# A minibinder against a Rhodobacterales nucleotidyltransferase domain

The starting design was an 86-residue helical minibinder, set against a largely loop-built surface of a nucleotidyltransferase domain-containing protein from Rhodobacterales.

Target sequence: MASAKFVKDLLEDIRQLGCRVWLDGGWGVDALLRQQTRAHGDVDIVLEARCVGRVCDRLRSNGFAPAPTVDACDWNFVFAREHSERVDFHVVTFDATGRGIYGPPENGAFYPADAFTGQGSVGGVPVACMSATFQVANRVGYPLRPQDYHDLRALRSAFGICADARG

Starting binder: MTKEEFREILREILESLEFMENRIMYYGSGLKKQLKYLKKLIKKVLKSGYEFDPELRREFEELSKENSISYADIKELIEILEEVLE

Computed backbone of the complex, before any changes:
């Protein structure tokens, strides 16, 4: 399980390299809520492509290695070390309008610019995270797990987002 | 699996693709989960033992190996599925 201390230290390391990073996924939701509401298996981050080399080198020096997965690609891959410390990378390149282009530009996949506006905390430390609006919008089009419904209820309650999700 | 169930899985695939087509934005981590779900449905169809349109089978076999899908691929698959299911 990825602890709050692990998340906090990871994000601080990346920030000290001069890199922008946004906490995403379940930890991103708890960061927006400024409290840990459930256990998390891994840490999802969104990172700029220009920083991938530096961040991966830092993680290797701390004992991390690429975790092979059948769906790994240049813009989505996992680094891991023992004790189930897993970091799931989502790599973006920002365009002139502030969208985070995700994967080959011709695929048409991107994060909207307002996804990068989230502010929260982990372990009492301020962190950048994906916005609450993005986190709600990003949970559609596939079967949701119990933890997804948990996160949606918490986001809706705290931020008053969208009547679509009724928990 | 019955033939009715097989056709229903094809309709679920069409609906998933239509959902992806109608979004003006593809979200990073959400797109990954949508593609994973789509590939799960496609693998059920490929393992079903039913014969179906050879072009659709070829497209499904190719997509099952991919880690991404383009907007153009989504539109093409929707057109093929609409003809198969009419």
């Amino acid at each position: 399980m990825a602890s709050a201390k692990f998340v906090k230290d990871l994000l601080e390391d990346i920030r000290q390299l001069g890199c922008r990073v946004w906490l995403d996924g379940g930890w991103g939701v708890d960061a927006l809520l400024r409290q840990q509401t459930r256990a998390h298996g891994d840490v999802d981050i969104v990172l700029e492509a220009r920083c991938v080399g530096r961040v991966c080198d830092r993680l290797r020096s701390n004992g991390f290695a690429p975790a092979p997965t059948v769906d790994a690609c240049d813009w989505n891959f996992v680094f891991a070390r023992e004790h189930s410390e897993r970091v799931d990378f989502h790599v973006v390149t920002f365009d002139a309008t502030g969208r985070g282009i995700y994967g080959p530009p011709e695929n048409g996949a991107f994060y909207p610019a307002d996804a990068f506006t989230g502010q929260g905390s982990v372990g009492g430390v301020p962190v950048a995270c994906m916005s609450a609006t993005f986190q709600v919008a990003n949970r559609v089009g596939y079967p949701l797990r119990p933890q997804d419904y948990h996160d949606l209820r918490a986001l809706r309650s705290a931020f008053g987002i969208c009547a679509d999700a009724r928990g | 699996m019955t033939k009715e169930e097989f056709r229903e899985i094809l309709r679920e695939i069409l609906e998933s693709l239509e959902f992806m087509e109608n979004r003006i934005m593809y979200y990073g981590s959400g797109l990954k989960k949508q593609l994973k779900y789509l590939k799960k449905l496609i693998k059920k169809v490929l393992k079903s033992g039913y014969e179906f349109d050879p072009e659709l089978r070829r497209e499904f076999e190719e997509l099952s190996k991919e880690n991404s899908i383009s907007y153009a691929d989504i539109k093409e698959l929707i057109e093929i599925l609409e003809e198969v299911l009419e």

Binder helix 2 ran across the site. Its Ser29 and Gly30 hydrogen-bonded to target Asn138, its Lys32 paired with target Asp88, and its Lys33, Gln34 and Tyr37 lay along the target's 140–143 loop, joined by Phe19 from helix 1. The loop before helix 2 rested Tyr26 and Tyr27 on target Ala109, Pro112 and Phe134, while a later loop reached target Asp71 and Asn107.

All structures here were models, and the effects on binding were computed from them, not measured. Each round mutated the baseline, the best binder so far.

## Helix 2 and its neighbouring loops

Round 1 changed serine 29 to leucine and tyrosine 37 to methionine, both in helix 2, and came out behind in the prediction. The variant could not be placed reliably on the target. Leucine lacks the hydroxyl that bonded to target Asn138, and methionine lacks the ring that lay on target Tyr142 and Pro143, so either could have been responsible.

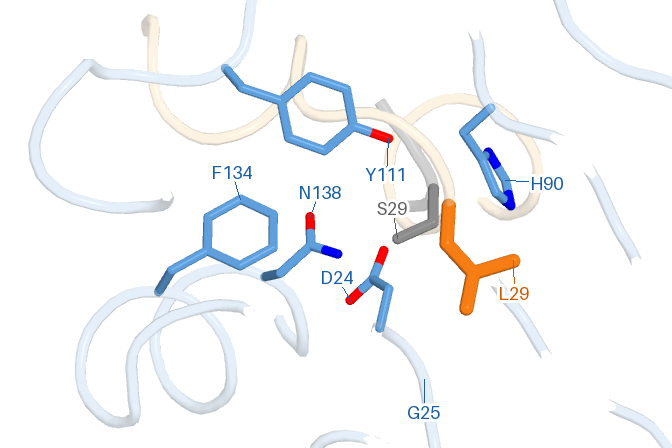
Serine 29 to leucine near target His90, Tyr111 and Asn138, with the old side chain gray, the new one orange and target residues blue. In every panel, a dashed line is a polar contact in that particular model; the text goes by what most predictions agree on, which may be fewer bonds.

In round 2, serine 68 to proline and isoleucine 69 to leucine lowered predicted affinity. Ser68 had hydrogen-bonded to target Asn107, which Ile69 only grazed, and neither replacement kept a stable contact. Binder Asn67 and Ser70 also lost packing, suggesting that the whole loop had shifted, perhaps because proline restricts the backbone.

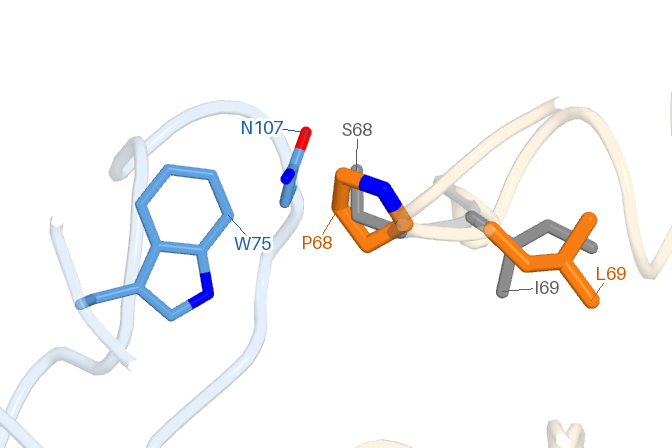
Serine 68 to proline and isoleucine 69 to leucine, with target Trp75 and Asn107.

Arginine 23 to lysine and lysine 36 to arginine, in round 3, were predicted to be advantageous. Loop position 23 was marginal before and after. On helix 2, however, Arg36 formed a salt bridge with target Asp71, where lysine had held nothing steadily. Binder Lys32 also turned from target Asp88 towards Asp71. Arginine's longer reach seemed the likeliest explanation, though it was not tested alone. Both mutations entered the baseline.

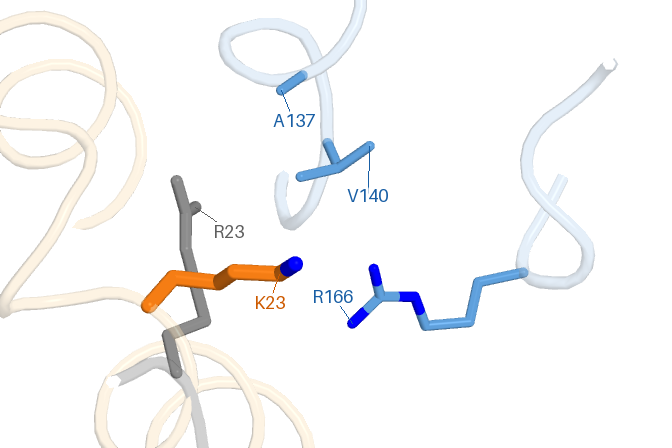
Arginine 23 to lysine, with target Ala137, Val140 and Arg166.

## The start of helix 2 and its surroundings

Round 4 tried serine 29 to aspartate with glutamine 34 to methionine, and predicted affinity was lower. Ser29 had been nestled against target His90, Tyr111 and Asn138; aspartate instead brought a negative charge near target Asp44 and Asp88, where repulsion was likely. Met34 still packed on target Gly141 but could not reproduce glutamine's hydrogen bond to the target's Val140 backbone.

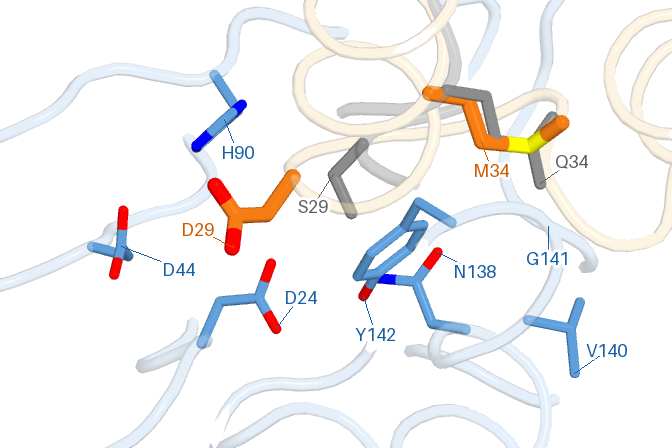
Serine 29 to aspartate and glutamine 34 to methionine, with target Asp44, His90, Asn138 and Val140.

Serine 29 to glutamate and tyrosine 37 to glutamine came out far behind in the prediction for round 5. Glu29 found a hydrogen bond to target His90 but faced the same acidic pair. Gln37 kept target Pro143 and lost Tyr142, and binder Lys32 let go of target Asp71. Charge repulsion and reduced packing may have added up.

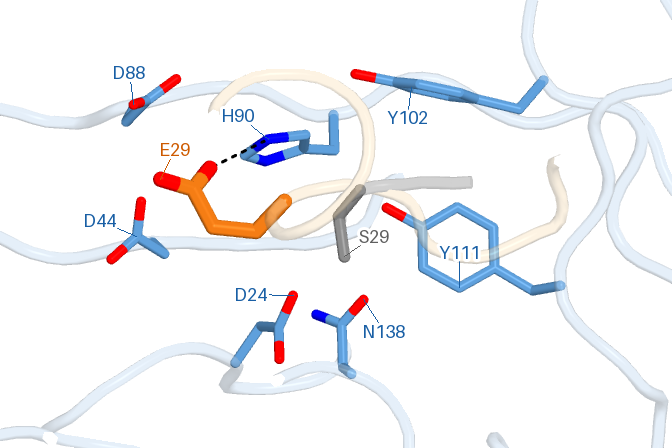
Serine 29 to glutamate, with target Asp44, Asp88 and His90.

Round 6 made methionine 25 to histidine and glycine 28 to glutamine in the loop before helix 2, a pair predicted to be severely damaging. No dependable binding arrangement emerged. Met25 had packed on target Phe110, and Gly28 had skimmed target Tyr102, Phe110 and Tyr111, where there may have been no room for a side chain.

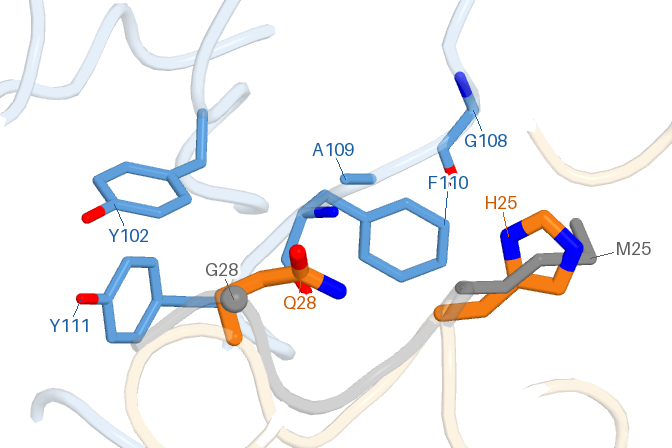
Glycine 28 to glutamine and methionine 25 to histidine, with target Tyr102, Phe110 and Tyr111.

With serine 16 to tyrosine and serine 29 to leucine, round 7 gave much lower predicted affinity. The binder's position was again uncertain. Ser16, on helix 1, had only brushed target Gly141. Leucine at 29 had now appeared in both this variant and the unsettled one of round 1, hinting that a bulky nonpolar group did not fit beside target Asn138.

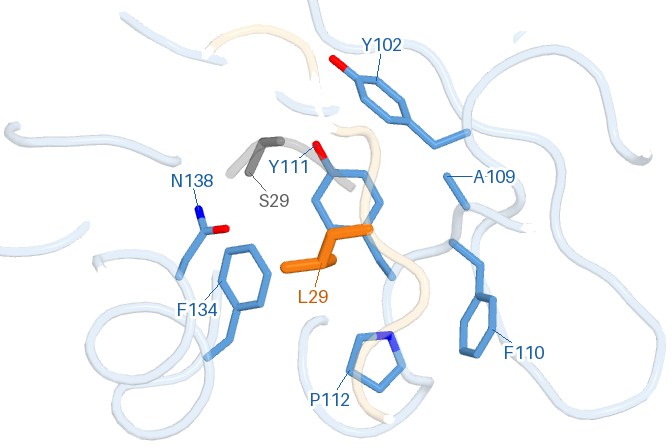
Serine 29 to leucine, overlaid on the earlier design's pose, with target Tyr111, Phe134 and Asn138.

Round 8 combined glycine 28 to tyrosine with tyrosine 71 to methionine and fell far behind in the prediction, with no convincing placement. Binder Tyr71, on helix 4, had bonded to target Asn107 through its backbone, which methionine could in principle also do. Crowding at position 28, against the target's aromatic rings, was the more plausible cause.

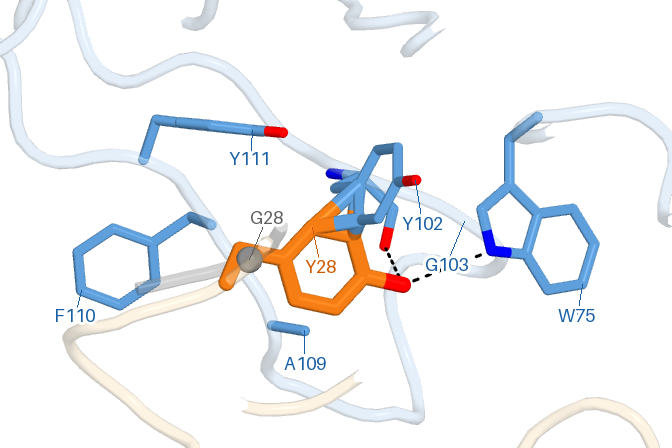
Glycine 28 to tyrosine, with target Tyr102, Phe110 and Tyr111.

Lysine 32 to arginine and tyrosine 71 to asparagine, in round 9, were predicted to be tolerated, with essentially no change. Arg32 preserved the salt bridge and hydrogen bond to target Asp71, and gained a bond to target Asn76 while losing packing on Tyr102. Asn71 gave up the backbone bond to target Asn107. Either basic residue apparently suited position 32, and the baseline stayed as it was.

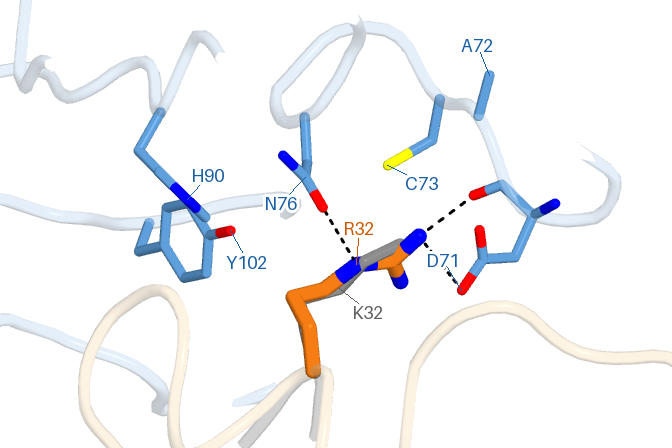
Lysine 32 to arginine, with target Asp71, Asn76 and Tyr102.

Round 10 brought tyrosine 26 to asparagine and serine 29 to glutamate, and predicted affinity dropped sharply. In the loop, Asn26 touched target Pro112 in place of tyrosine's packing on target Phe110. Glu29 lost serine's hydrogen bonds and sat near target Asp44, probably an unfavorable meeting of like charges.

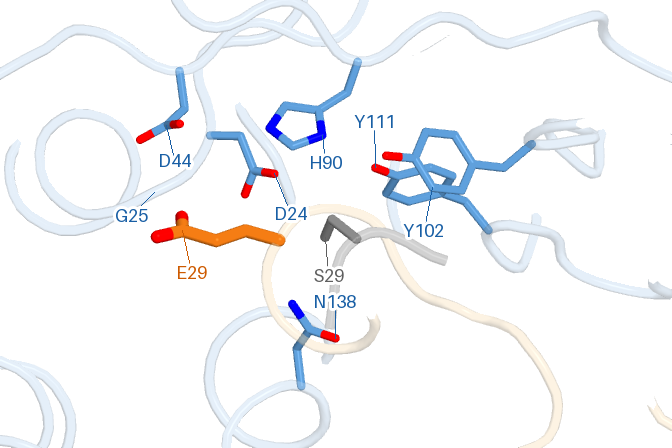
Serine 29 to glutamate, with target Asp44, Tyr111 and Asn138.

Serine 29 to valine and asparagine 67 to tyrosine were predicted to be highly damaging in round 11. The model found no trustworthy fit. Valine is small but branched and has no hydroxyl for target Asn138. Loop residue Asn67 had packed on target Asp71 and bonded to the backbone of target Ala72, so both mutations disturbed polar contacts.

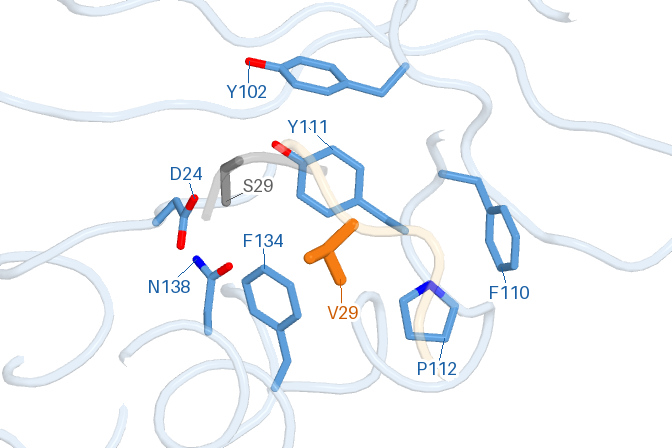
Serine 29 to valine, overlaid on the earlier design's pose, with target Tyr111, Phe134 and Asn138.

## The charged face of helix 2

Round 12, lysine 33 to glutamine with arginine 36 to lysine, came out behind in the prediction. Gln33 kept the packing on target Tyr142 and removed a positive charge from beside target Arg145. Lys36, however, lost the salt bridge to target Asp71, and binder Lys32 swung back towards target Asp88. This mirrored round 3 and strengthened the case for arginine at 36.

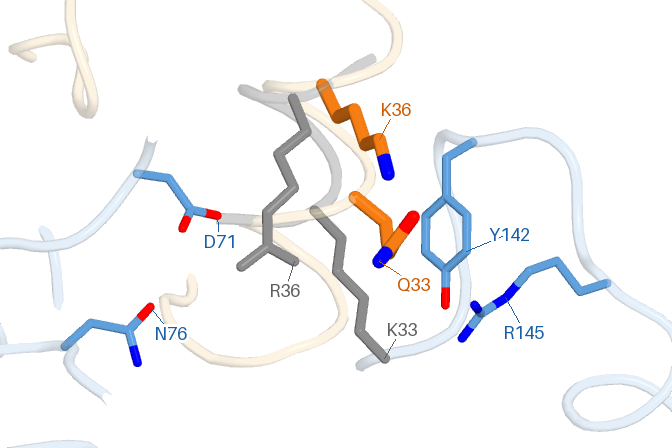
Lysine 33 to glutamine and arginine 36 to lysine, with target Asp71, Tyr142 and Arg145.

## The connecting loop and the helix 2 face

Round 13 changed isoleucine 24 to tyrosine and methionine 25 to glycine, and predicted affinity was higher. Ile24 had packed on target Ala109 alone; Tyr24 spread across target residues 107–109 and hydrogen-bonded to the Asn107 backbone. Gly25 surrendered methionine's packing on target Phe110, and binder Ser29 lost some contacts. Glycine's flexibility may have helped the larger neighbour settle. Both mutations were kept.

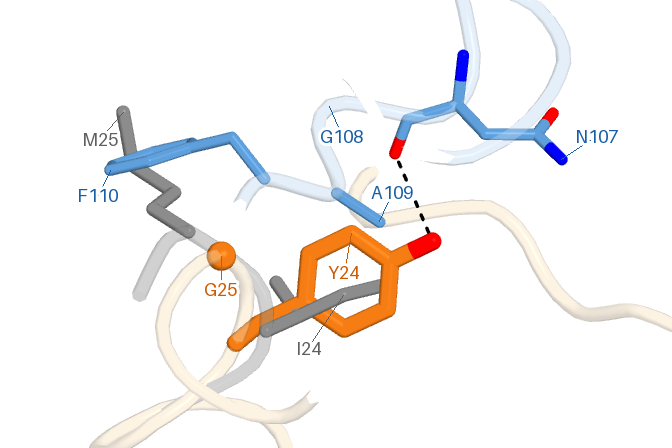
Isoleucine 24 to tyrosine and methionine 25 to glycine, with target Asn107, Gly108, Ala109 and Phe110.

In round 14, serine 29 to glutamate and glutamine 34 to arginine were predicted to be damaging. Arg34 reproduced glutamine's contacts with target residues 140–142. Glu29 exchanged the bond to target Asn138 for one to His90 and again approached target Asp44 and Asp88, making it the more obvious suspect.

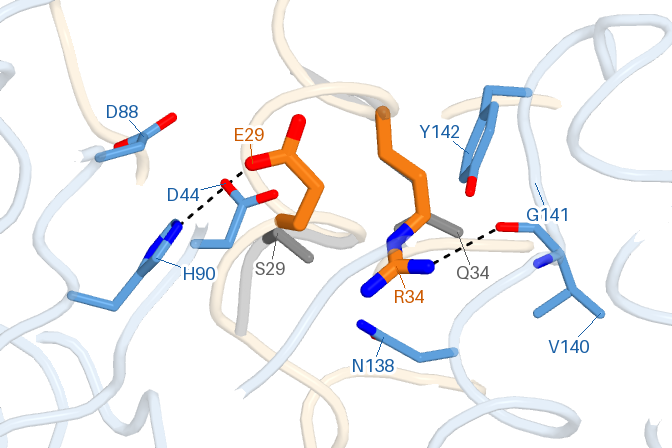
Serine 29 to glutamate and glutamine 34 to arginine, with target Asp44, Asp88, His90 and Val140.

Arginine 7 to leucine and lysine 33 to glutamine lowered predicted affinity in round 15. Position 7, on helix 1, had no lasting target contact either way, and Gln33 still packed on target Tyr142 without the charge near Arg145. Binder Tyr27 and Lys32 lost some packing, but the contacts at the mutated sites did not explain the result.

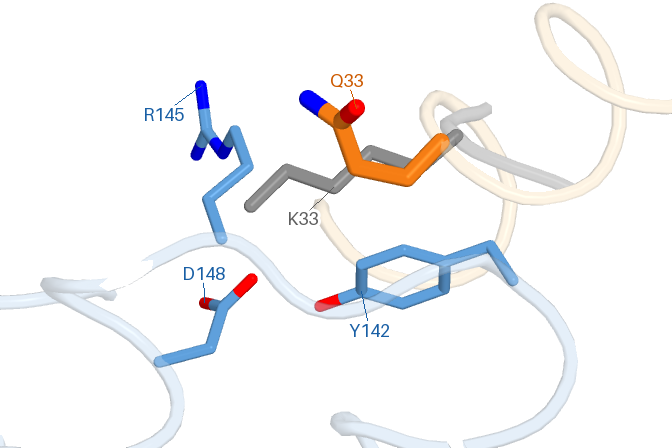
Lysine 33 to glutamine, with target Tyr142, Arg145 and Asp148.

Round 16 introduced lysine 32 to histidine and glutamine 34 to phenylalanine, and the variant trailed the baseline in the prediction. The shorter, mostly neutral His32 bonded to target Asn76 and Tyr102 but no longer reached Asp71. Phe34 kept only target Gly141, losing Tyr142 and the Val140 backbone bond. New contacts from helix 1 apparently did not compensate.

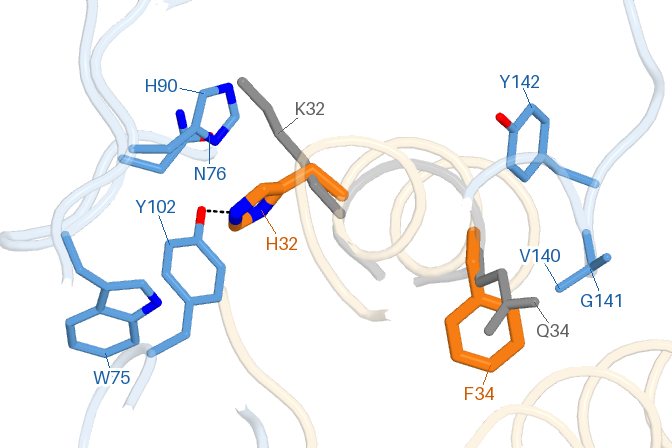
Lysine 32 to histidine and glutamine 34 to phenylalanine, with target Asn76, Tyr102, Val140 and Gly141.

Round 17 paired tyrosine 27 to alanine with lysine 33 to glutamine and came out ahead in the prediction. Tyr27 had lain on target Asn138 and Val140. Ala27 instead tucked against target Tyr102, Phe110 and Tyr111, and its backbone bonded to Asn138, which binder Ser29 and Gly30 released. Gln33 packed on both Tyr142 and Arg145 of the target. Since Gln33 had not brought a gain in its earlier pairings, a reseating of the loop around alanine seemed the likelier cause. Both mutations joined the baseline.

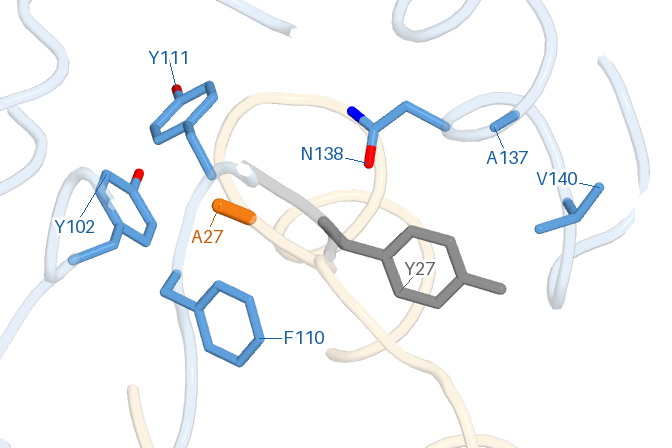
Tyrosine 27 to alanine, with target Tyr102, Phe110, Tyr111 and Asn138.

Glutamine 34 to arginine and asparagine 67 to lysine gave lower predicted affinity in round 18. Gln34 had by then packed only on target Gly141, and arginine added Tyr142 and backbone bonds to target Asn138 and Val140. Lys67 kept its bond to target Ala72 but lost packing on Asp71. Binder residues 23, 24 and 26 all changed partners, so Arg34's gains may have come at the loop's expense.

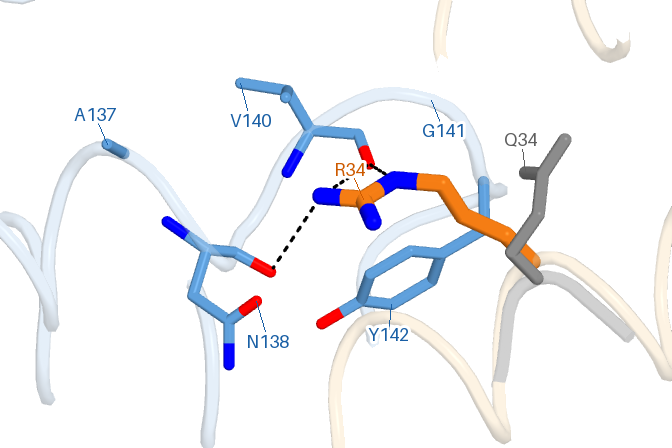
Glutamine 34 to arginine, with target Asn138, Val140, Gly141 and Tyr142.

## The complex as a whole

The round 17 design was the best overall, far ahead of the start in the prediction and with a confidently modelled interface. It carried Lys23, Tyr24, Gly25, Ala27, Gln33 and Arg36.

Final binder: MTKEEFREILREILESLEFMENKYGYAGSGLKQQLRYLKKLIKKVLKSGYEFDPELRREFEELSKENSISYADIKELIEILEEVLE

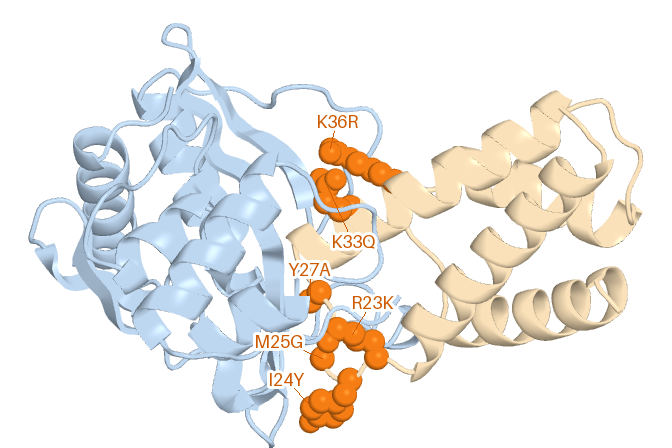
The final complex, with the target pale blue, the binder pale orange and side chains that differ from the start as orange spheres.

## What this target wants

Mutations came in pairs, so individual preferences remained inferences. The predictions favored a binder loop lying close to the target's Tyr102, Phe110 and Tyr111. Tyrosines at binder positions 24 and 26 supplied packing, while Gly25, Ala27 and Gly28 probably left room for backbone hydrogen bonds from the loop to target Phe110, Tyr111 and Asn138. Large side chains at 28 accompanied heavy predicted losses.

Position 29 was best left as serine. Every variant with leucine, valine, aspartate or glutamate there fell behind. Serine's own bond to target Asn138 was absent from the final model, so its small size and lack of charge near target Asp44 and Asp88 may have mattered most.

Along helix 2, the predictions favored lysine or arginine at 32 and arginine at 36, facing target Asp88 and Asp71. Neutral glutamine at 33 fitted beside target Arg145, though it showed no benefit of its own. Phe19, Gln34 and Tyr37 covered the target's 140–143 loop, and no variant replacing Gln34 or Tyr37 came out ahead. In the later loop, the predictions favored keeping the small polar Asn67 and Ser68 against target Ala72 and Asn107, and avoiding long side chains at 67 or proline at 68.